# A minibinder on the helical face of a NIPSNAP protein

The binder covers a mostly helical surface of a NIPSNAP domain-containing protein from Hyphomicrobiales, along with part of the adjacent strands. Charged side chains cluster at one end of this site, while the rest is largely nonpolar. The 85-residue binder meets it mainly through helices 2 and 3 and the loop before helix 2.

Target sequence: MAIFEMRTYTIRVGLLQDYLNLYHAEGHAIHCRFLGPSVAWFCSEVGELNQVIMIWRYDSHQDREERRERLYADPGWLAFIPKTRAFIERMENRIVKPAFFSPLQ

Starting binder: KKKLKLSKKKRKKFKKNVKEFAKFLEELLDDDDDDGDGDMDEDDIKLLKKFIKKAKKKLDDFDDEYLEKMYKAYKVWIEIKEENK

All structures here are computed, and effects on binding are estimated from their interfaces rather than measured. Substitutions are always in the binder. Each variant is built on and compared with the working design, the best so far, which is initially the starting binder.

## Helix 2 and its surroundings

Binder F21 and A73 touch target L78, and the alanine also meets target A79. Binder D43 pairs with target R64, near target E5. What do F21E, D43F and A73G do together?

Prediction: A large loss, with no reliable placement of the binder. Reduced nonpolar contact or a missing salt bridge could contribute, but the effects cannot be separated.

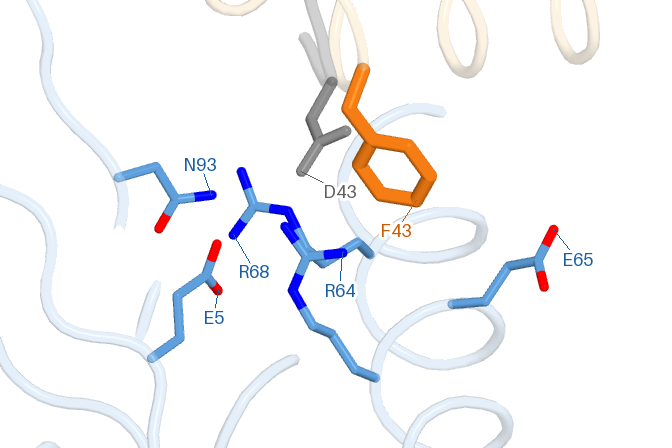
D43F is shown with the old side chain gray, the new one orange, and target residues including E5, R64 and R68 blue. The close-ups each come from a single predicted structure, whose polar contacts are dashed; the text follows the consensus of the predictions, so the two can differ.

Binder D44 forms salt bridges with target R7 and R68 and a hydrogen bond with target Y72. Binder F51 rests on target L78, while M40 has no lasting partner. How does M40L with D44N and F51I fare?

Prediction: Predicted affinity is far lower. The complex is too uncertain for its contacts to explain why.

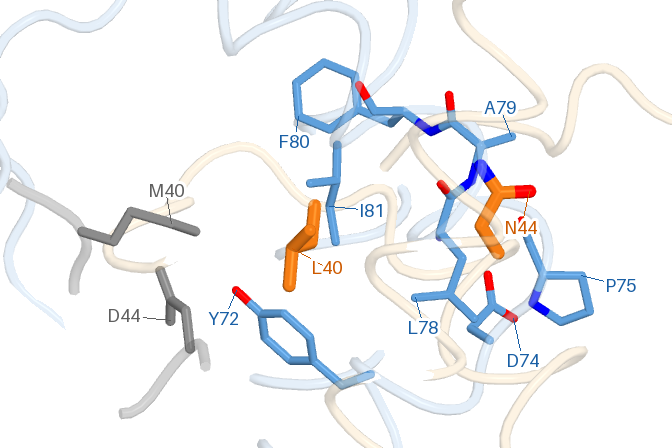
D44N and M40L are overlaid on the working design's pose, with target Y72, P75, L78 and I81.

Binder L47 lies against target R68, E69 and Y72. What if L47I accompanies D43N and F51A, which alter the partners of target R64 and L78?

Prediction: The variant is far inferior by the score. No dependable binding mode emerges, perhaps because reshaping the leucine and removing the ring spoil the fit of helix 2.

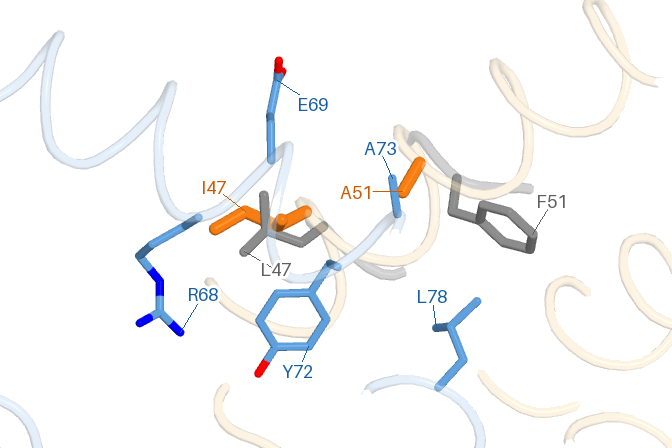
L47I and F51A appear beside target R68, E69, Y72 and L78.

Binder K50 leans on target E69. What follows from K50Y, combined with D43E opposite target R64 and M40L at an unengaged loop position?

Prediction: The predicted effect is strongly negative, and the binder's position is unresolved. Losing a positive charge beside a target glutamate is one possible cause.

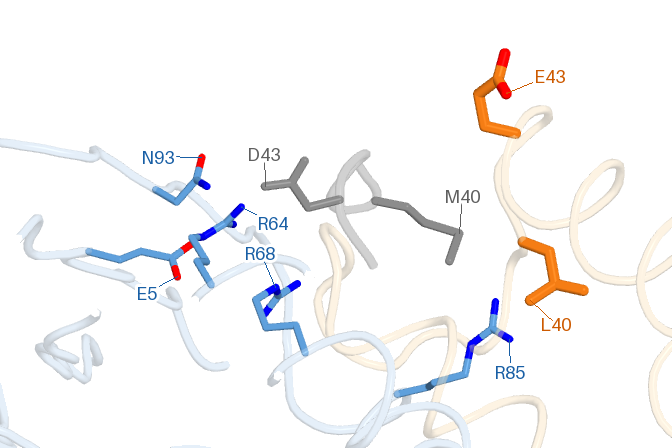
D43E and M40L are superimposed on the working design's pose, with target E5, R64 and R68.

Binder K54 only grazes target E69. How does K54P perform with D43T and L47H, at the positions facing target R64 and Y72?

Prediction: This set is predicted to diminish binding sharply. There is no trustworthy pose, but proline tends to disrupt helices, and polar histidine may replace leucine poorly.

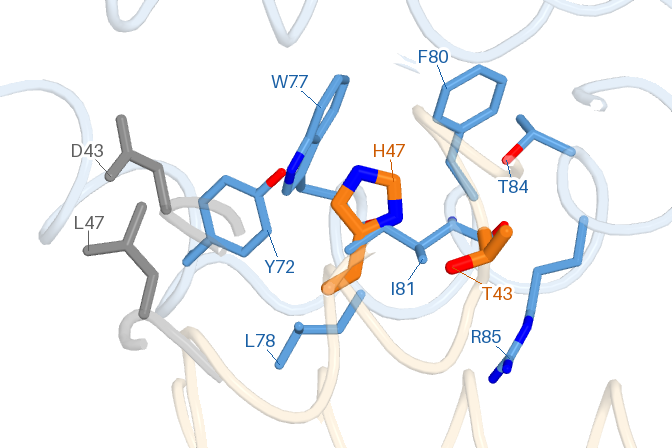
L47H and D43T are laid onto the working design's pose, with target Y72, L78 and I81.

Binder L47 and L48 both touch target Y72, and binder K50 meets target E69. What happens with L47N, L48F and K50Q?

Prediction: A large predicted loss leaves the starting binder in place. The new contacts are uncertain, though changing both leucines may disturb the packing around the tyrosine.

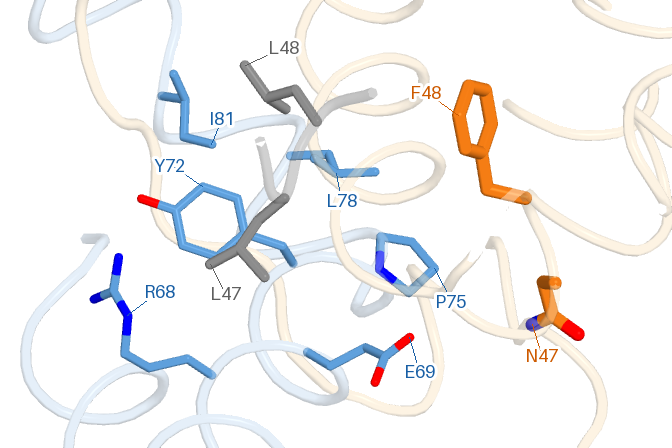
L47N and L48F are mapped onto the working design's pose, near target R68, E69 and Y72.

## Helix 3 at target P75

Binder K69 lies against target P75. What does K69M do?

Prediction: Predicted affinity is higher, and K69M enters the working design. Binder M69 touches the same proline. Methionine offers a long, flexible chain without a charge, which probably suits the nonpolar ring better.

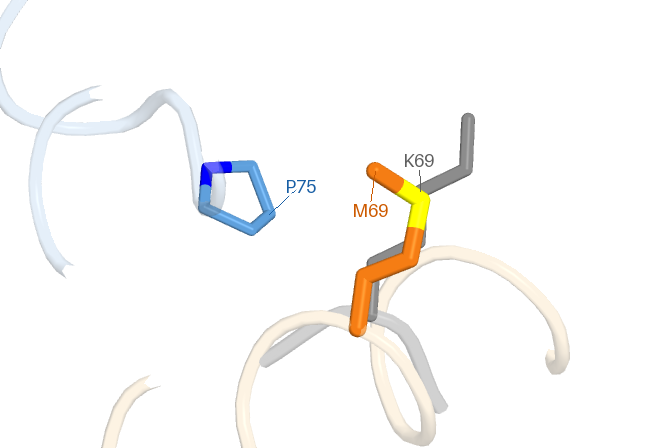
K69M is shown next to target P75.

## The loop and the start of helix 2

In the loop, binder D39 brushes target I88, E89 and M91. What is the effect of D39W?

Prediction: A predicted gain, so D39W is carried forward. Binder W39 settles against target I81, P82, R85 and I88, and binder F21 regains contact with target L78. The broad indole ring likely covers surface that aspartate cannot reach, and removing a negative charge near target E89 may also help.

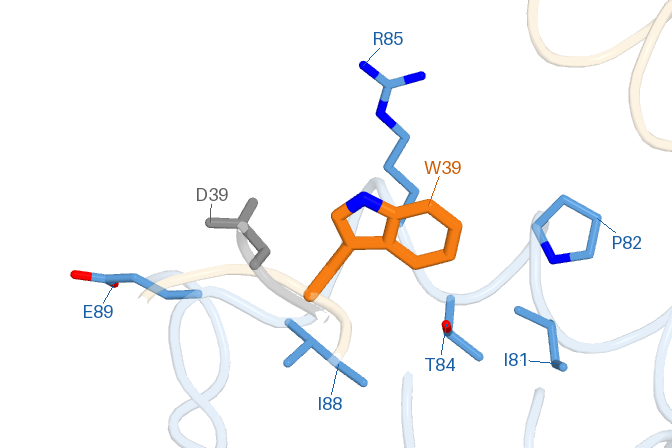
D39W appears among target I81, P82, R85 and I88.

Binder D44 engages target R7, R68 and Y72, whereas binder E27 and K46 lack steady partners. What comes of E27Q, D44M and K46R?

Prediction: Predicted affinity is about the same, and the working design stands. Binder M44 packs against target Y72 and M91, while binder Q27 stays unengaged. Binder R46 pairs with target E65 but approaches the positive target R64, and binder D43 is no longer close to target E5. New packing may make up for the lost salt bridges.

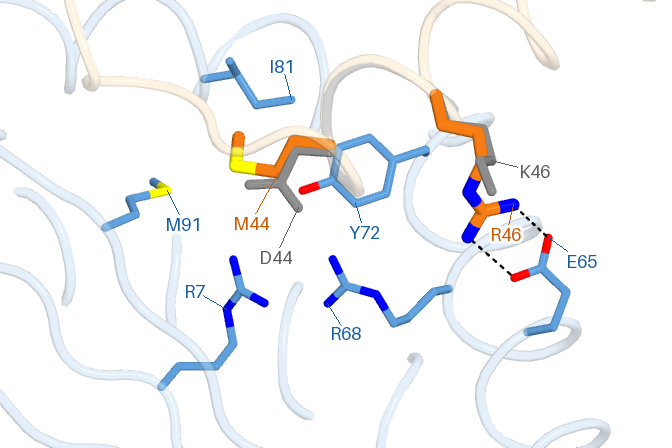
D44M and K46R are drawn with target R7, E65, R68, Y72 and M91.

Binder D41 pairs with target R7 and touches target M91. Binder Y66 hydrogen-bonds to the backbone of target A73 and meets target P75. How do D41Y and Y66E fare with L47A, opposite target R68, E69 and Y72?

Prediction: The variant is inferior by the score. Binder Y41 now meets target N93, A47 retains only target Y72, and E66 hardly reaches target P75. Elsewhere, binder W39 loses target I88 and D43 loses a salt bridge to target R68. New contacts from binder K46 to target E65 and F51 to target A73 apparently fail to compensate.

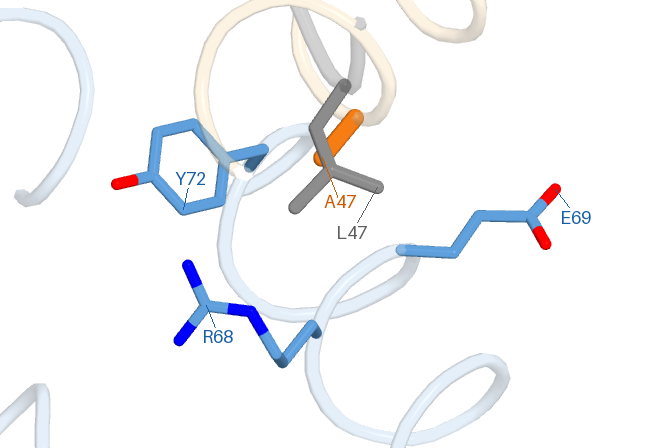
L47A is shown facing target R68, E69 and Y72.

## Helix 3 and neighbouring side chains

Binder K72 makes no persistent contact with the target. What does reversing its charge with K72E do?

Prediction: The predicted effect is neutral, and K72E is not kept. Binder E72 also has no partner, which probably explains the indifference.

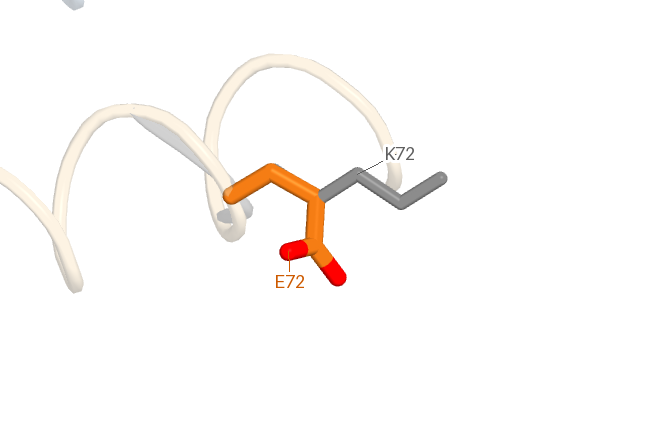
K72E is shown with no target residue near enough to draw.

Binder L48 touches target Y72, and binder Y66 meets target A73 and P75. The binder's own A73 sits against target L78 and A79. What results from L48F, Y66F and A73T?

Prediction: Predicted affinity is much lower. Binder F48 reaches target Y72, L78 and I81, but F66 loses the backbone hydrogen bond while keeping target P75. Binder T73 retains only target A79, which binder V76 no longer touches. Added bulk may push helix 3 out of place, so more contacts at one position need not improve the whole interface.

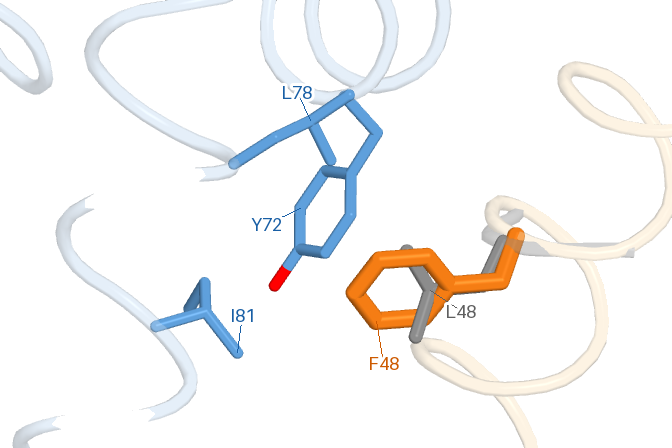
L48F appears with target Y72, L78 and I81.

Binder F21 touches target L78, K50 engages target E65 and E69, and I80 rests on target P82 and K83. How does the variant F21R, K50M, I80R compare?

Prediction: It is far inferior by the score. None of the new residues holds a steady contact, and binder V76 loses target A79, although binder D41 gains a hydrogen bond to target N93 and binder A73 reaches target P75. The arginines probably suit these nonpolar contacts poorly, and methionine cannot keep the salt bridge to target E65.

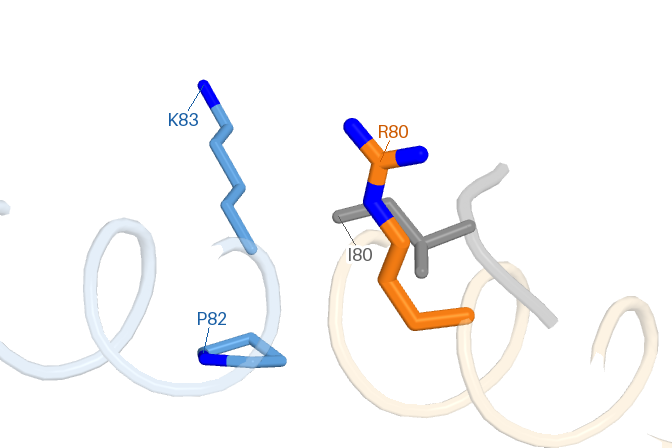
I80R is drawn beside target P82 and K83.

## Around target Y72 and the following helix

Binder G38 skims target residues 88 to 91, D44 engages target R7, R68 and Y72, and M70 touches target P75 and L78. What do G38A, D44M and M70L bring?

Prediction: Together they are predicted to boost binding, and all three join the working design. Binder A38 keeps the same light contacts, M44 lies against target Y72 and M91, and L70 retains only target P75. Nonpolar packing appears able to replace the salt bridges, and alanine may steady the loop. D44M also occurs in a neutral variant, however, so it cannot take the credit alone.

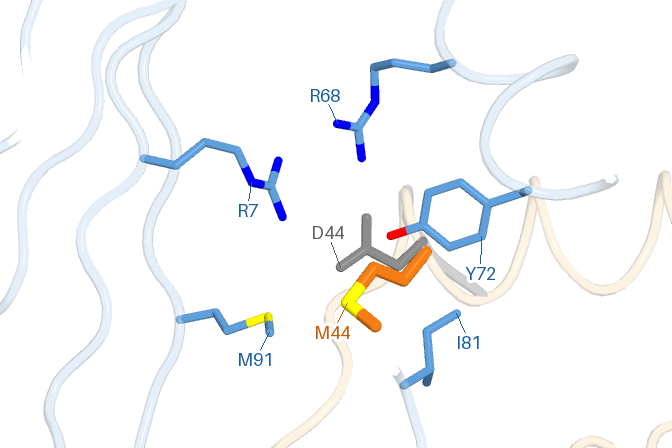
D44M is shown amid target R7, R68, Y72 and M91.

Binder M69 touches target P75, V76 meets target A79 and K83, and N84 just reaches target R85. What happens with M69N, V76I and N84S?

Prediction: The variant is roughly level by the score and is set aside. Each position keeps its partners, suggesting either tolerance or effects that cancel.

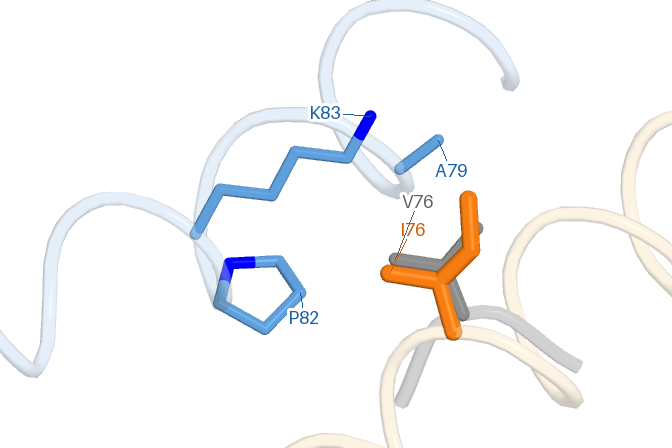
V76I appears near target A79, P82 and K83.

Binder F51 rests on target L78, N84 grazes target R85, and binder D31 has no regular partner. What is the effect of D31E, F51T and N84S?

Prediction: A predicted loss. Binder T51 trades target L78 for a hydrogen bond to the backbone of target Y72, while the other two positions show no change in contacts. Binder K50 gains a salt bridge to target E69, and I80 reaches target R85. Losing the aromatic packing plausibly outweighs these additions.

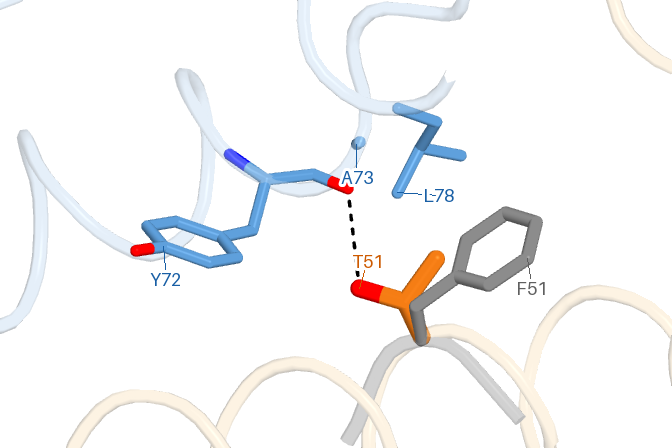
F51T is shown with target Y72, A73 and L78.

## The whole interface

The best design carries G38A, D39W, D44M, K69M and M70L. It is far superior to the start by the score, and its interface is predicted with confidence.

Final binder: KKKLKLSKKKRKKFKKNVKEFAKFLEELLDDDDDDGDAWMDEDMIKLLKKFIKKAKKKLDDFDDEYLEMLYKAYKVWIEIKEENK

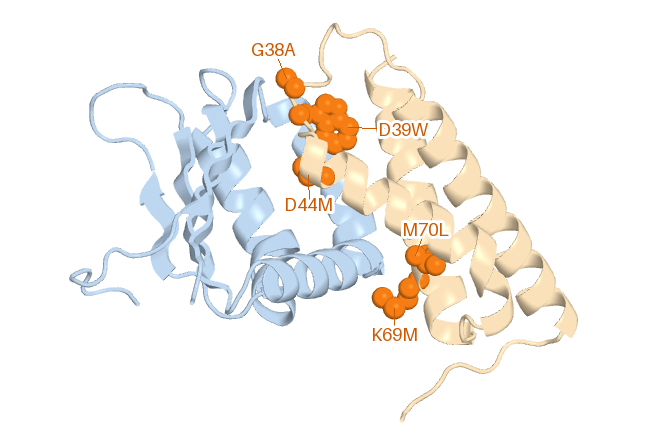
The final complex shows the target in pale blue and the binder in pale orange, with side chains that differ from the start as orange spheres.

The predictions favor broad nonpolar coverage of this target. The clearest evidence comes from single substitutions: tryptophan at binder position 39, against target I81, P82, R85 and I88, and methionine in place of lysine at 69, against target P75. Hydrophobic binder M44, L47 and L48 surround target Y72, and aromatic F51 covers target L78. Binder L70, A73, V76, W77 and I80 line the target helix from P75 to K83.

Polar contacts complete the modelled fit. Binder D41 and D43 offer acids to the target arginines, K50 offers a positive charge to target E65, and binder Y66 and W77 hydrogen-bond to the target backbone, though W77 is never varied.

The cautions are less certain because they come from combined substitutions. The predictions favor keeping leucine at binder positions 47 and 48, phenylalanine at 51, lysine at 50, tyrosine at 66 and alanine at 73, while avoiding charges at 21 and 80 and proline within helix 2.